# Design review: a minibinder against a Brevundimonas ParD antitoxin

The starting design was an 87-residue helical minibinder that rested its first and fourth helices against a ParD family antitoxin, from a type II toxin-antitoxin system of an unclassified Brevundimonas. All structures and outcomes here were predicted, and none was measured.

Target sequence: MTQFRLHPVEQAFALAKTGQYRSRSEIARAMEKSGYTMADVNQLEGTSLTRQLNGLCRAAQADMAKTAA

Starting binder: SRRRLLIRLRRLRDNYYRTAPINRKSALALLDKFKAAVRAFGGLDEAVRTIDAAKRRVRRIPDPNDVVELLRAINQAMYQIEAILEQ

Modelled complex:
């Protein structure tokens, strides 16, 4: 039942870069569904991480909109 | 013990991720803290070389604010150091 996973913060930034998520909250939910624990997801808490993750989400989604246009 | 060294390195990394703006300069500073701890333990030349390689990888990242590539370099180094310490 145990699976190897990337460190929670590394996984969160990788997901943000995909452009498929709008926010840290959406990333946290996706990580829980994929098997990360509440303790793992709690590592994403904090003003600095939230700003960085949300910023990357916005940048990645803007890049997707440019490519699609 | 090697286990205690690994726990210390993980604690340094996790605290860095939680509190610091993640960029090239701060990532290199974290790797220097890893190197200091590994050198103080002694007898871990391969781990020191692993850290130096991670520093070179960080310096080669074109964008100094590429958080994804910086985290990848740090976590890859941690996995390699863990393997060395478990030998």
């Amino acid at each position: 039942m145990t699976q190897f996973r990337l460190h929670p913060v590394e996984q969160a930034f990788a997901l943000a870069k995909t452009g498929q998520y709008r926010s840290r909250s959406e990333i946290a939910r996706a990580m829980e569904k994929s098997g990360y624990t509440m303790a793992d997801v709690n590592q994403l808490e904090g003003t600095s991480l939230t700003r960085q993750l949300n910023g990357l989400c916005r940048a990645a989604q803007a890049d997707m909109a440019k490519t699609a246009a | 013990s090697r286990r205690r060294l690994l726990i210390r390195l993980r604690r340094l990394r996790d605290n860095y991720y939680r509190t610091a703006p993640i960029n090239r300069k701060s990532a290199l500073a974290l790797l220097d803290k890893f190197k200091a701890a590994v050198r103080a333990f002694g007898g871990l030349d391969e781990a020191v070389r692993t850290i130096d390689a991670a520093k070179r990888r960080v310096r080669r990242i074109p964008d100094p604010n590429d958080v994804v590539e910086l985290l990848r370099a740090i976590n890859q180094a941690m996995y390699q150091i863990e393997a060395i310490l478990e030998q």

From binder helix 1, D14 hydrogen-bonded to target H7, and Y17 lay against target H7 and V9. From helix 4, V67, V68 and L71 surrounded target F13, with V68 also reaching K17 and L71 covering V9 and E10. Further along, binder N75 hydrogen-bonded to target E10, and binder Y79 leaned on target F4.

Each step made one substitution in the parent, meaning the best design up to that point.

## 1. R13->F

R13->F underperformed the parent in silico by a wide margin. The arginine, in binder helix 1, had only grazed target H7, yet with phenylalanine the complex could not be modelled reliably. This exposed position may suit a charged side chain better than a hydrophobic ring.

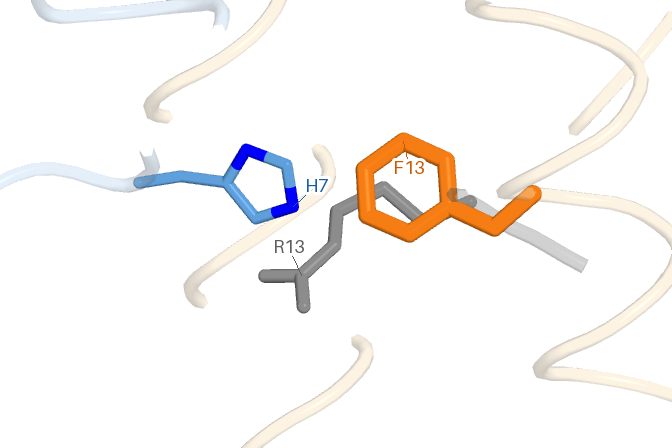
R13->F near target H7, with the old side chain in gray, the new one in orange and target residues in blue. Only one of the repeated predictions is pictured each time, with dashes for its possible hydrogen bonds; the description keeps to bonds found in a majority of the models.

## 2. V67->L

With V67->L, the design underperformed in silico. Valine in helix 4 had sat against target F13, whereas the leucine variant had no dependable placement. One extra carbon may have crowded the space beside the ring.

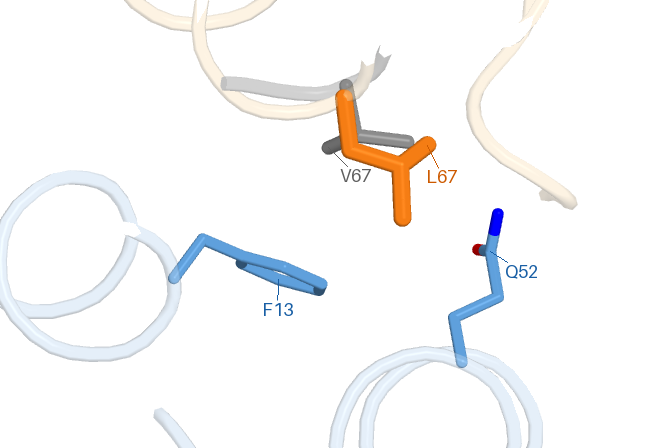
V67->L with target F13 and Q52.

## 3. V67->Y

V67->Y underperformed badly in silico. Valine's contact with target F13 again gave way to an uncertain binding mode. Tyrosine is bulkier than leucine, so the larger loss was consistent with limited room here.

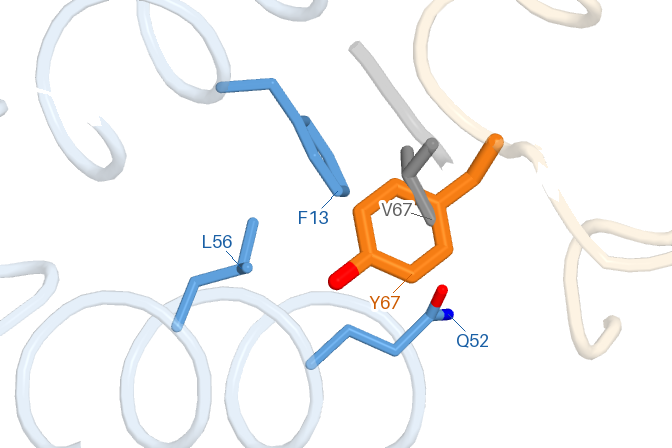
V67->Y with target F13, Q52 and L56.

## 4. N75->F

N75->F came out level with the parent and was not kept. The ring, on helix 4, traded asparagine's hydrogen bond to target E10 for packing against H7 and E10. Binder Y17 reached target L49, but binder D14 lost its bond to H7 and L71 slipped off V9 and E10. Gains and losses apparently cancelled.

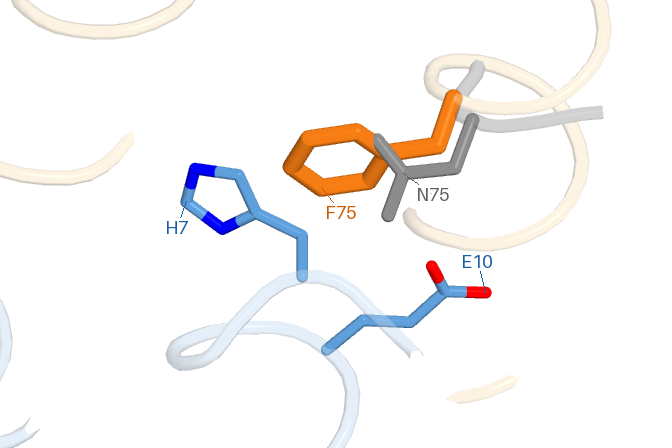
N75->F beside target H7 and E10.

## 5. R13->M

In silico, R13->M underperformed the parent. Arginine's light touch on target H7 was replaced by a complex too uncertain to interpret. Methionine is long and flexible but uncharged, which suggested that flexibility alone could not stand in for arginine.

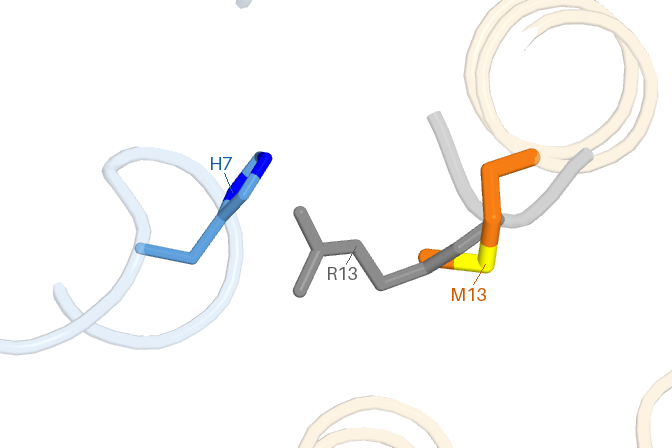
R13->M near target H7.

## 6. Y79->R

Y79->R outperformed the parent in silico and was carried forward. Tyrosine, late in helix 4, had rested on target F4; arginine instead brushed target E10, while the backbone of binder A20 gained a hydrogen bond to target S48. Positive charge near the glutamate may have helped, although this model showed no salt bridge from R79.

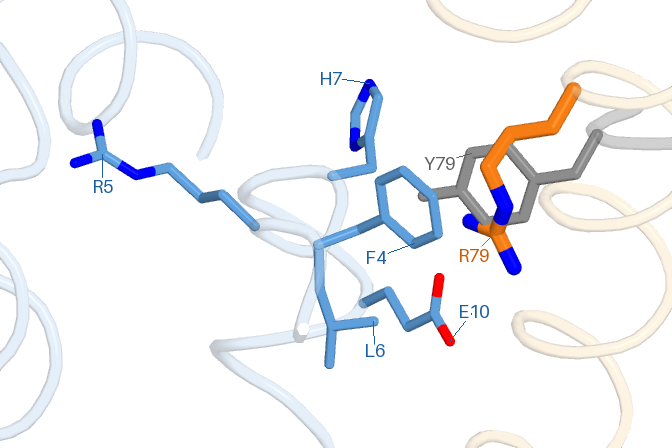
Y79->R with target F4, R5, L6, H7 and E10.

## 7. R72->Y

R72->Y sharply underperformed the new parent in silico. Both side chains made only marginal contact with target E10 from helix 4, and binder V68 lost its packing against target K17. Removing a positive charge near E10 was a plausible cause.

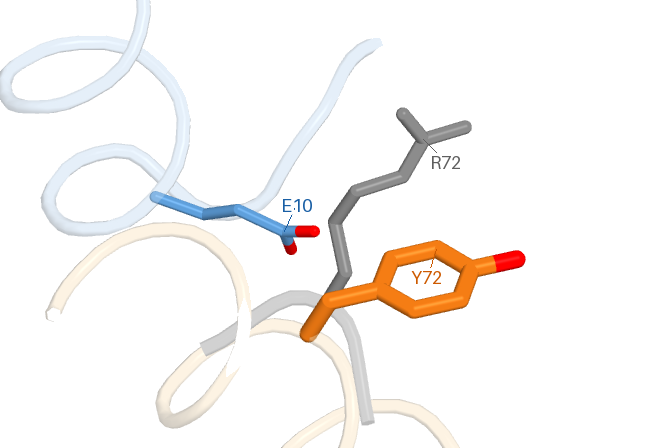
R72->Y near target E10.

## 8. L71->A

The L71->A variant underperformed in silico. Leucine had spanned target V9, E10 and F13 from the middle of the interface, while alanine reached only F13. Binder I22 picked up F13 and binder R79 formed a salt bridge with E10, but these seemingly could not repay the lost hydrophobic coverage.

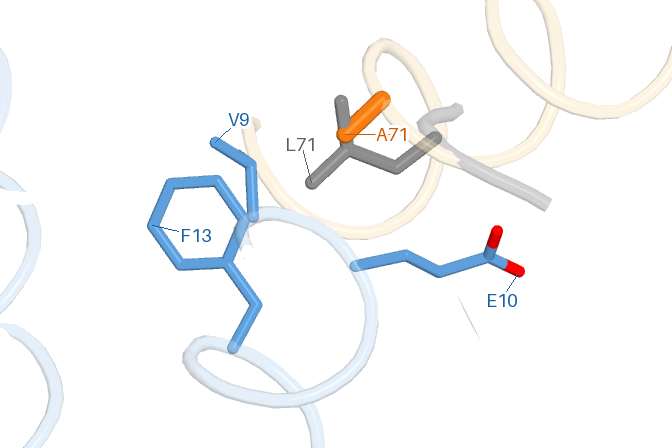
L71->A facing target V9, E10 and F13.

## 9. V67->P

V67->P made little difference, so valine stayed. Proline, compact and often tolerated at the start of a helix, kept the contact with target F13, and binder I22 joined it there. Against that, hydrogen bonds from binder D14 to target H7 and from the binder A20 backbone to target S48 disappeared.

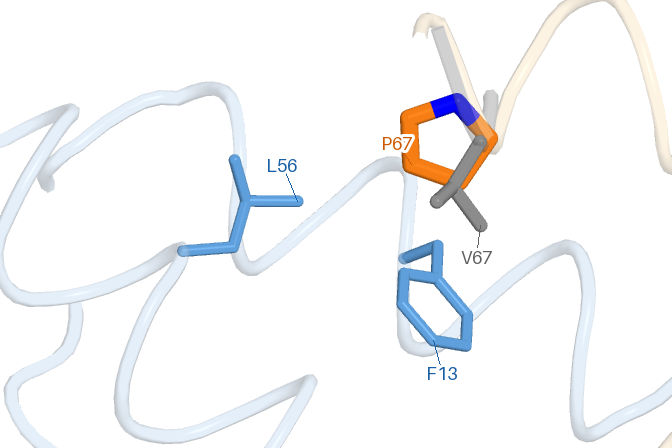
V67->P with target F13 and L56.

## 10. L71->M

L71->M underperformed heavily in silico. Where leucine had covered target V9, E10 and F13, methionine yielded no trustworthy arrangement of the two chains. Taken with the alanine result, this suggested that the site needed leucine's branched shape as well as its hydrophobicity.

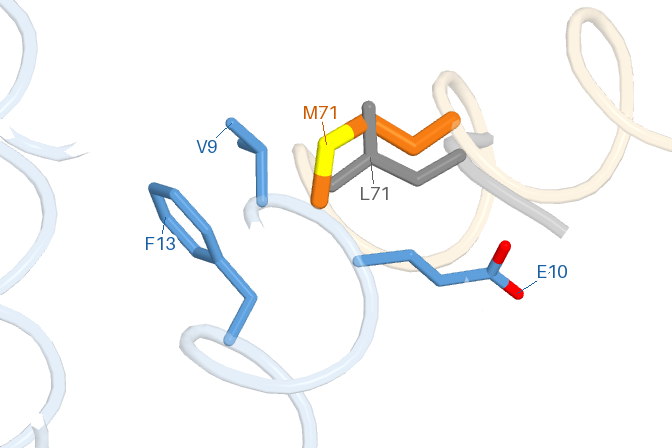
L71->M facing target V9, E10 and F13.

## 11. A20->Y

A20->Y outperformed in silico and became the parent. In the loop after binder helix 1, the alanine backbone had hydrogen-bonded to target S48 and Q52; with tyrosine, only the Q52 bond remained. The contacts did not account for the improvement.

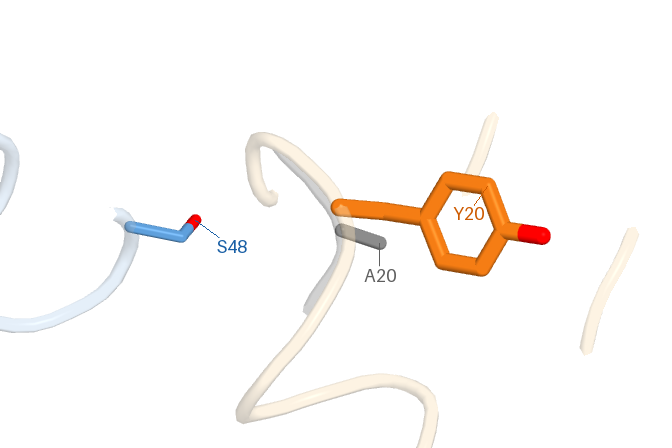
A20->Y near target S48.

## 12. N75->D

With N75->D, the design underperformed severely in silico. Asparagine's amide had hydrogen-bonded to target E10, whereas aspartate set one negative charge beside another. Since neutral phenylalanine had been tolerated without that bond, repulsion was the likelier explanation.

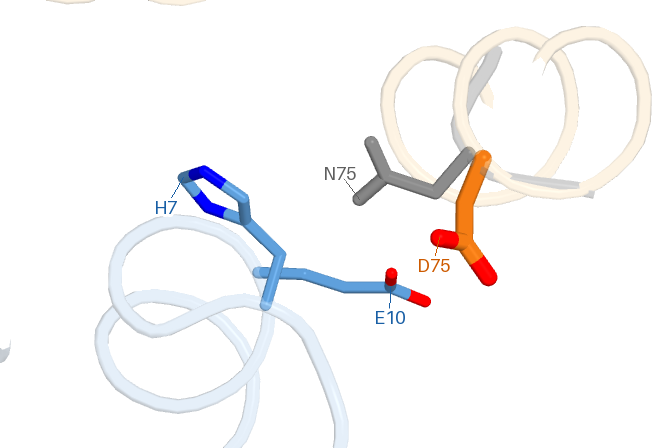
N75->D beside target H7 and E10.

## 13. R72->K

R72->K roughly matched the parent and was not adopted. Lysine, like arginine, only skimmed target E10. Set beside the tyrosine result, this suggested that positive charge mattered more than which basic residue supplied it.

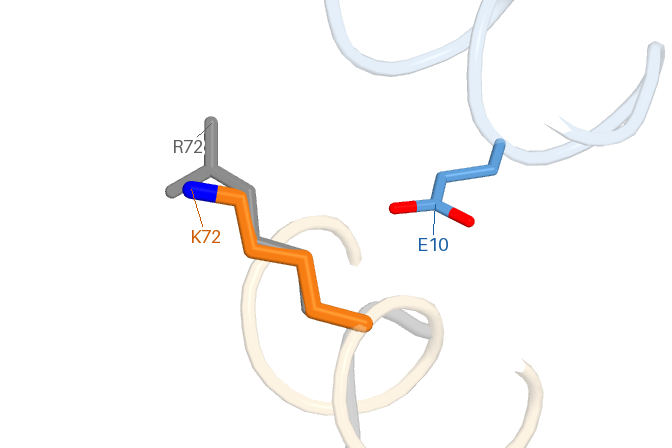
R72->K near target E10.

## 14. V67->A

In silico, V67->A outperformed the parent, and it was retained. Alanine still touched target F13, as valine had. With proline neutral and leucine and tyrosine harmful, a smaller side chain probably let helix 4 settle more comfortably against the ring.

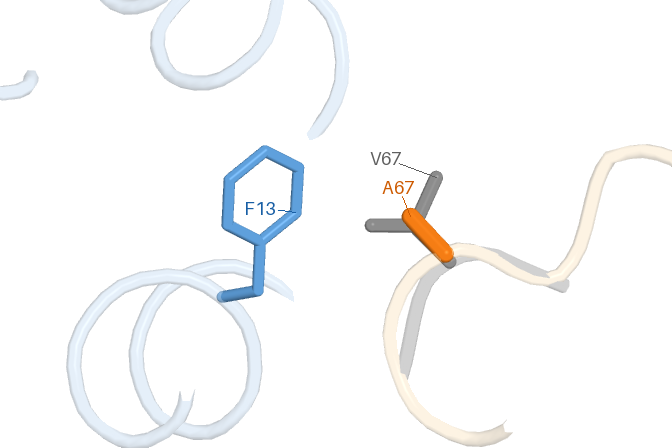
V67->A beside target F13.

## 15. R49->A

R49->A left performance essentially unchanged and was dropped. Neither residue at this position in binder helix 3 made lasting contact with the target, in keeping with a site outside the interface.

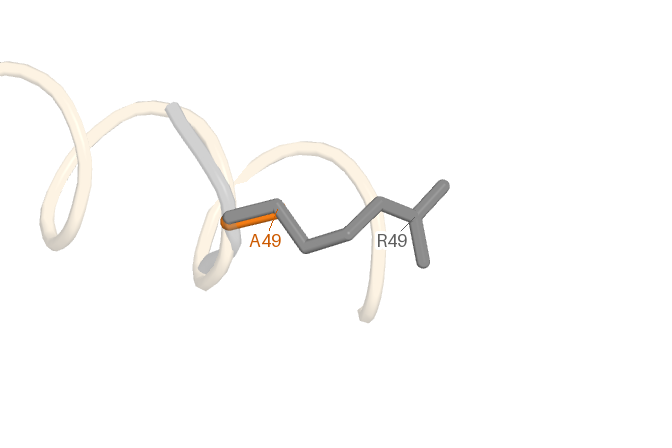
R49->A, with no target residue near enough to be drawn.

## 16. Y16->G

Y16->G outperformed the parent in silico and was kept. Neither tyrosine nor glycine engaged the target steadily from this spot in helix 1. Binder R13, however, now packed against target H7, while the binder Y20 backbone lost its bond to target Q52. The benefit was presumably indirect, perhaps a small adjustment of the helix.

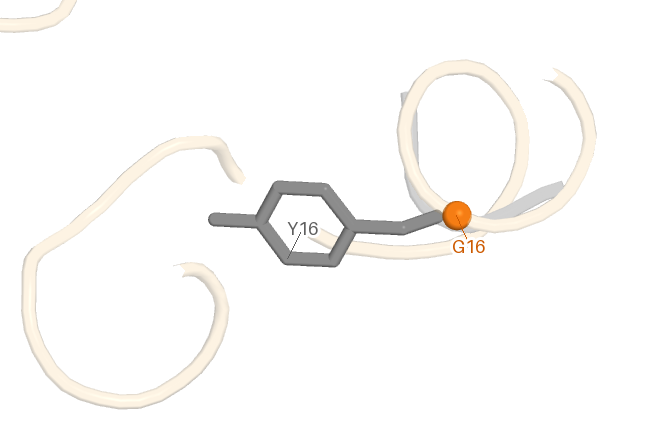
Y16->G, with no target residue in drawing range.

## 17. D66->K

The D66->K variant underperformed in silico. Aspartate, in the loop before binder helix 4, had lain at the edge of contact with target K17. Lysine put a second positive charge there, probably turning a weak attraction into repulsion.

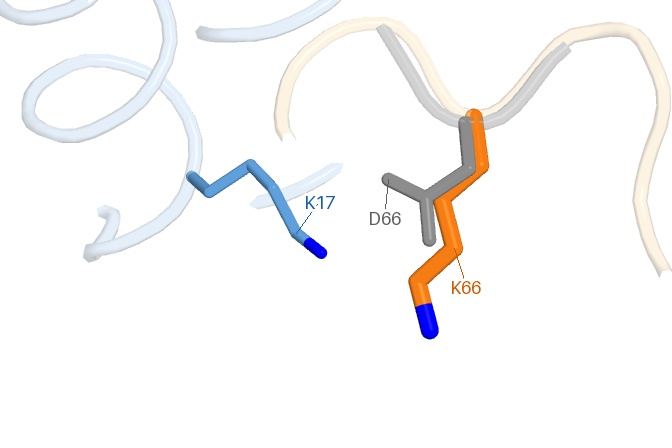
D66->K near target K17.

## 18. D14->N

D14->N performed on a par with the parent, which was left unchanged. Asparagine preserved the hydrogen bond from helix 1 to target H7 and added one to target Q43. The negative charge thus seemed dispensable, and the extra bond brought no evident gain.

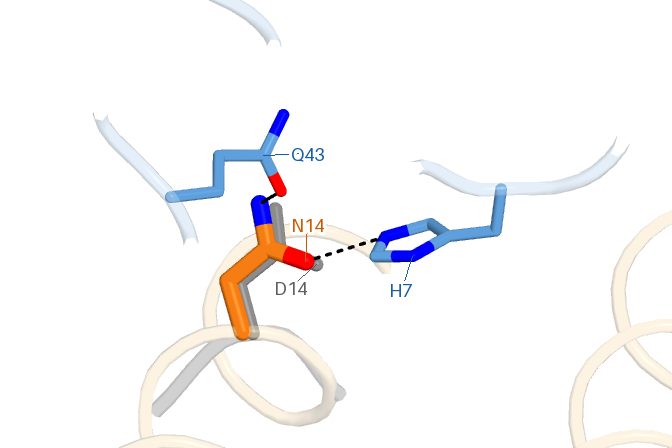
D14->N with target H7 and Q43.

## 19. P21->D

P21->D neither outperformed nor underperformed in silico, and proline stayed. In the loop after helix 1, proline had only glanced off target S48 and Q52. Aspartate hydrogen-bonded to S48, formed a salt bridge with target R51 and packed against Q52. The cost of stripping water from the charge, or of loosening the loop, may have offset these contacts.

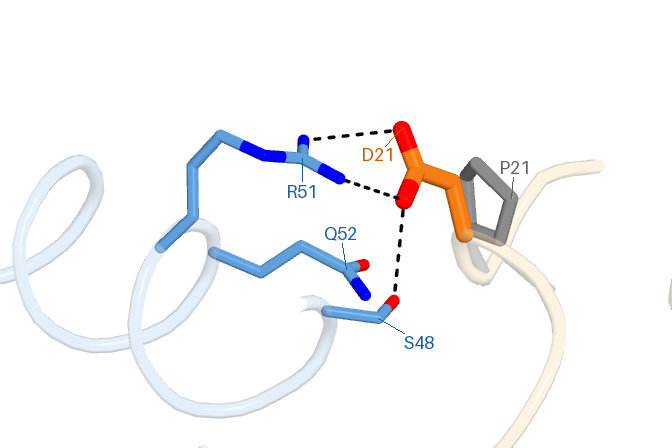
P21->D with target S48, R51 and Q52.

## The final design

The best design was the one from step 16, carrying Y16->G + A20->Y + V67->A + Y79->R. It far outperformed the starting design in silico, and its interface was predicted with confidence.

Final binder: SRRRLLIRLRRLRDNGYRTYPINRKSALALLDKFKAAVRAFGGLDEAVRTIDAAKRRVRRIPDPNDAVELLRAINQAMRQIEAILEQ

In this model, binder R72 formed a salt bridge with target E10, and R79 rested on target F4. Binder I22 packed against target F13 and hydrogen-bonded to Q52 through its backbone.

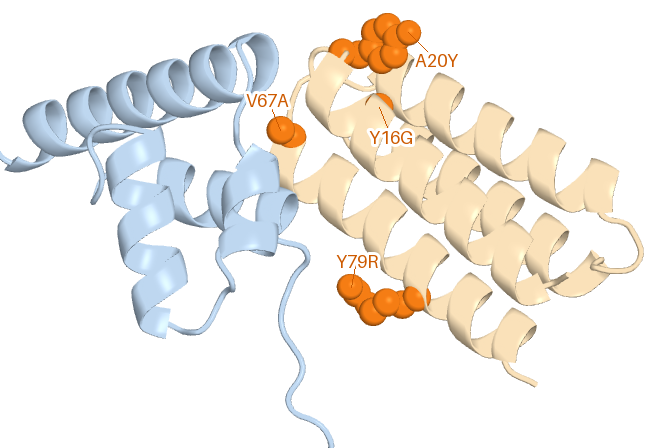
The final complex, with the target in pale blue, the binder in pale orange and side chains that differ from the start as orange spheres.

## What the target wants from a binder

The predictions favored a closely fitted hydrophobic patch over target V9 and F13, built from binder Y17, I22, A67, V68 and L71. Position 71 did best with leucine, rather than alanine or methionine. Position 67 did best with alanine, and residues larger than valine were ones to avoid.

Around that patch, the models favored respecting the target's charges. Near target E10, that meant arginine or lysine at binder position 72, arginine at 79, and a neutral residue such as asparagine at 75. Aspartate at 75 was penalized, as was lysine at 66 near target K17.

At target H7, the predictions favored arginine over hydrophobic residues at binder position 13 and accepted either aspartate or asparagine as the hydrogen-bonding partner at 14. Glycine at 16 and tyrosine at 20 were also favored, though for less certain reasons. Extra polar contacts to target Q43, S48 and R51 from positions 14 and 21 offered no predicted advantage.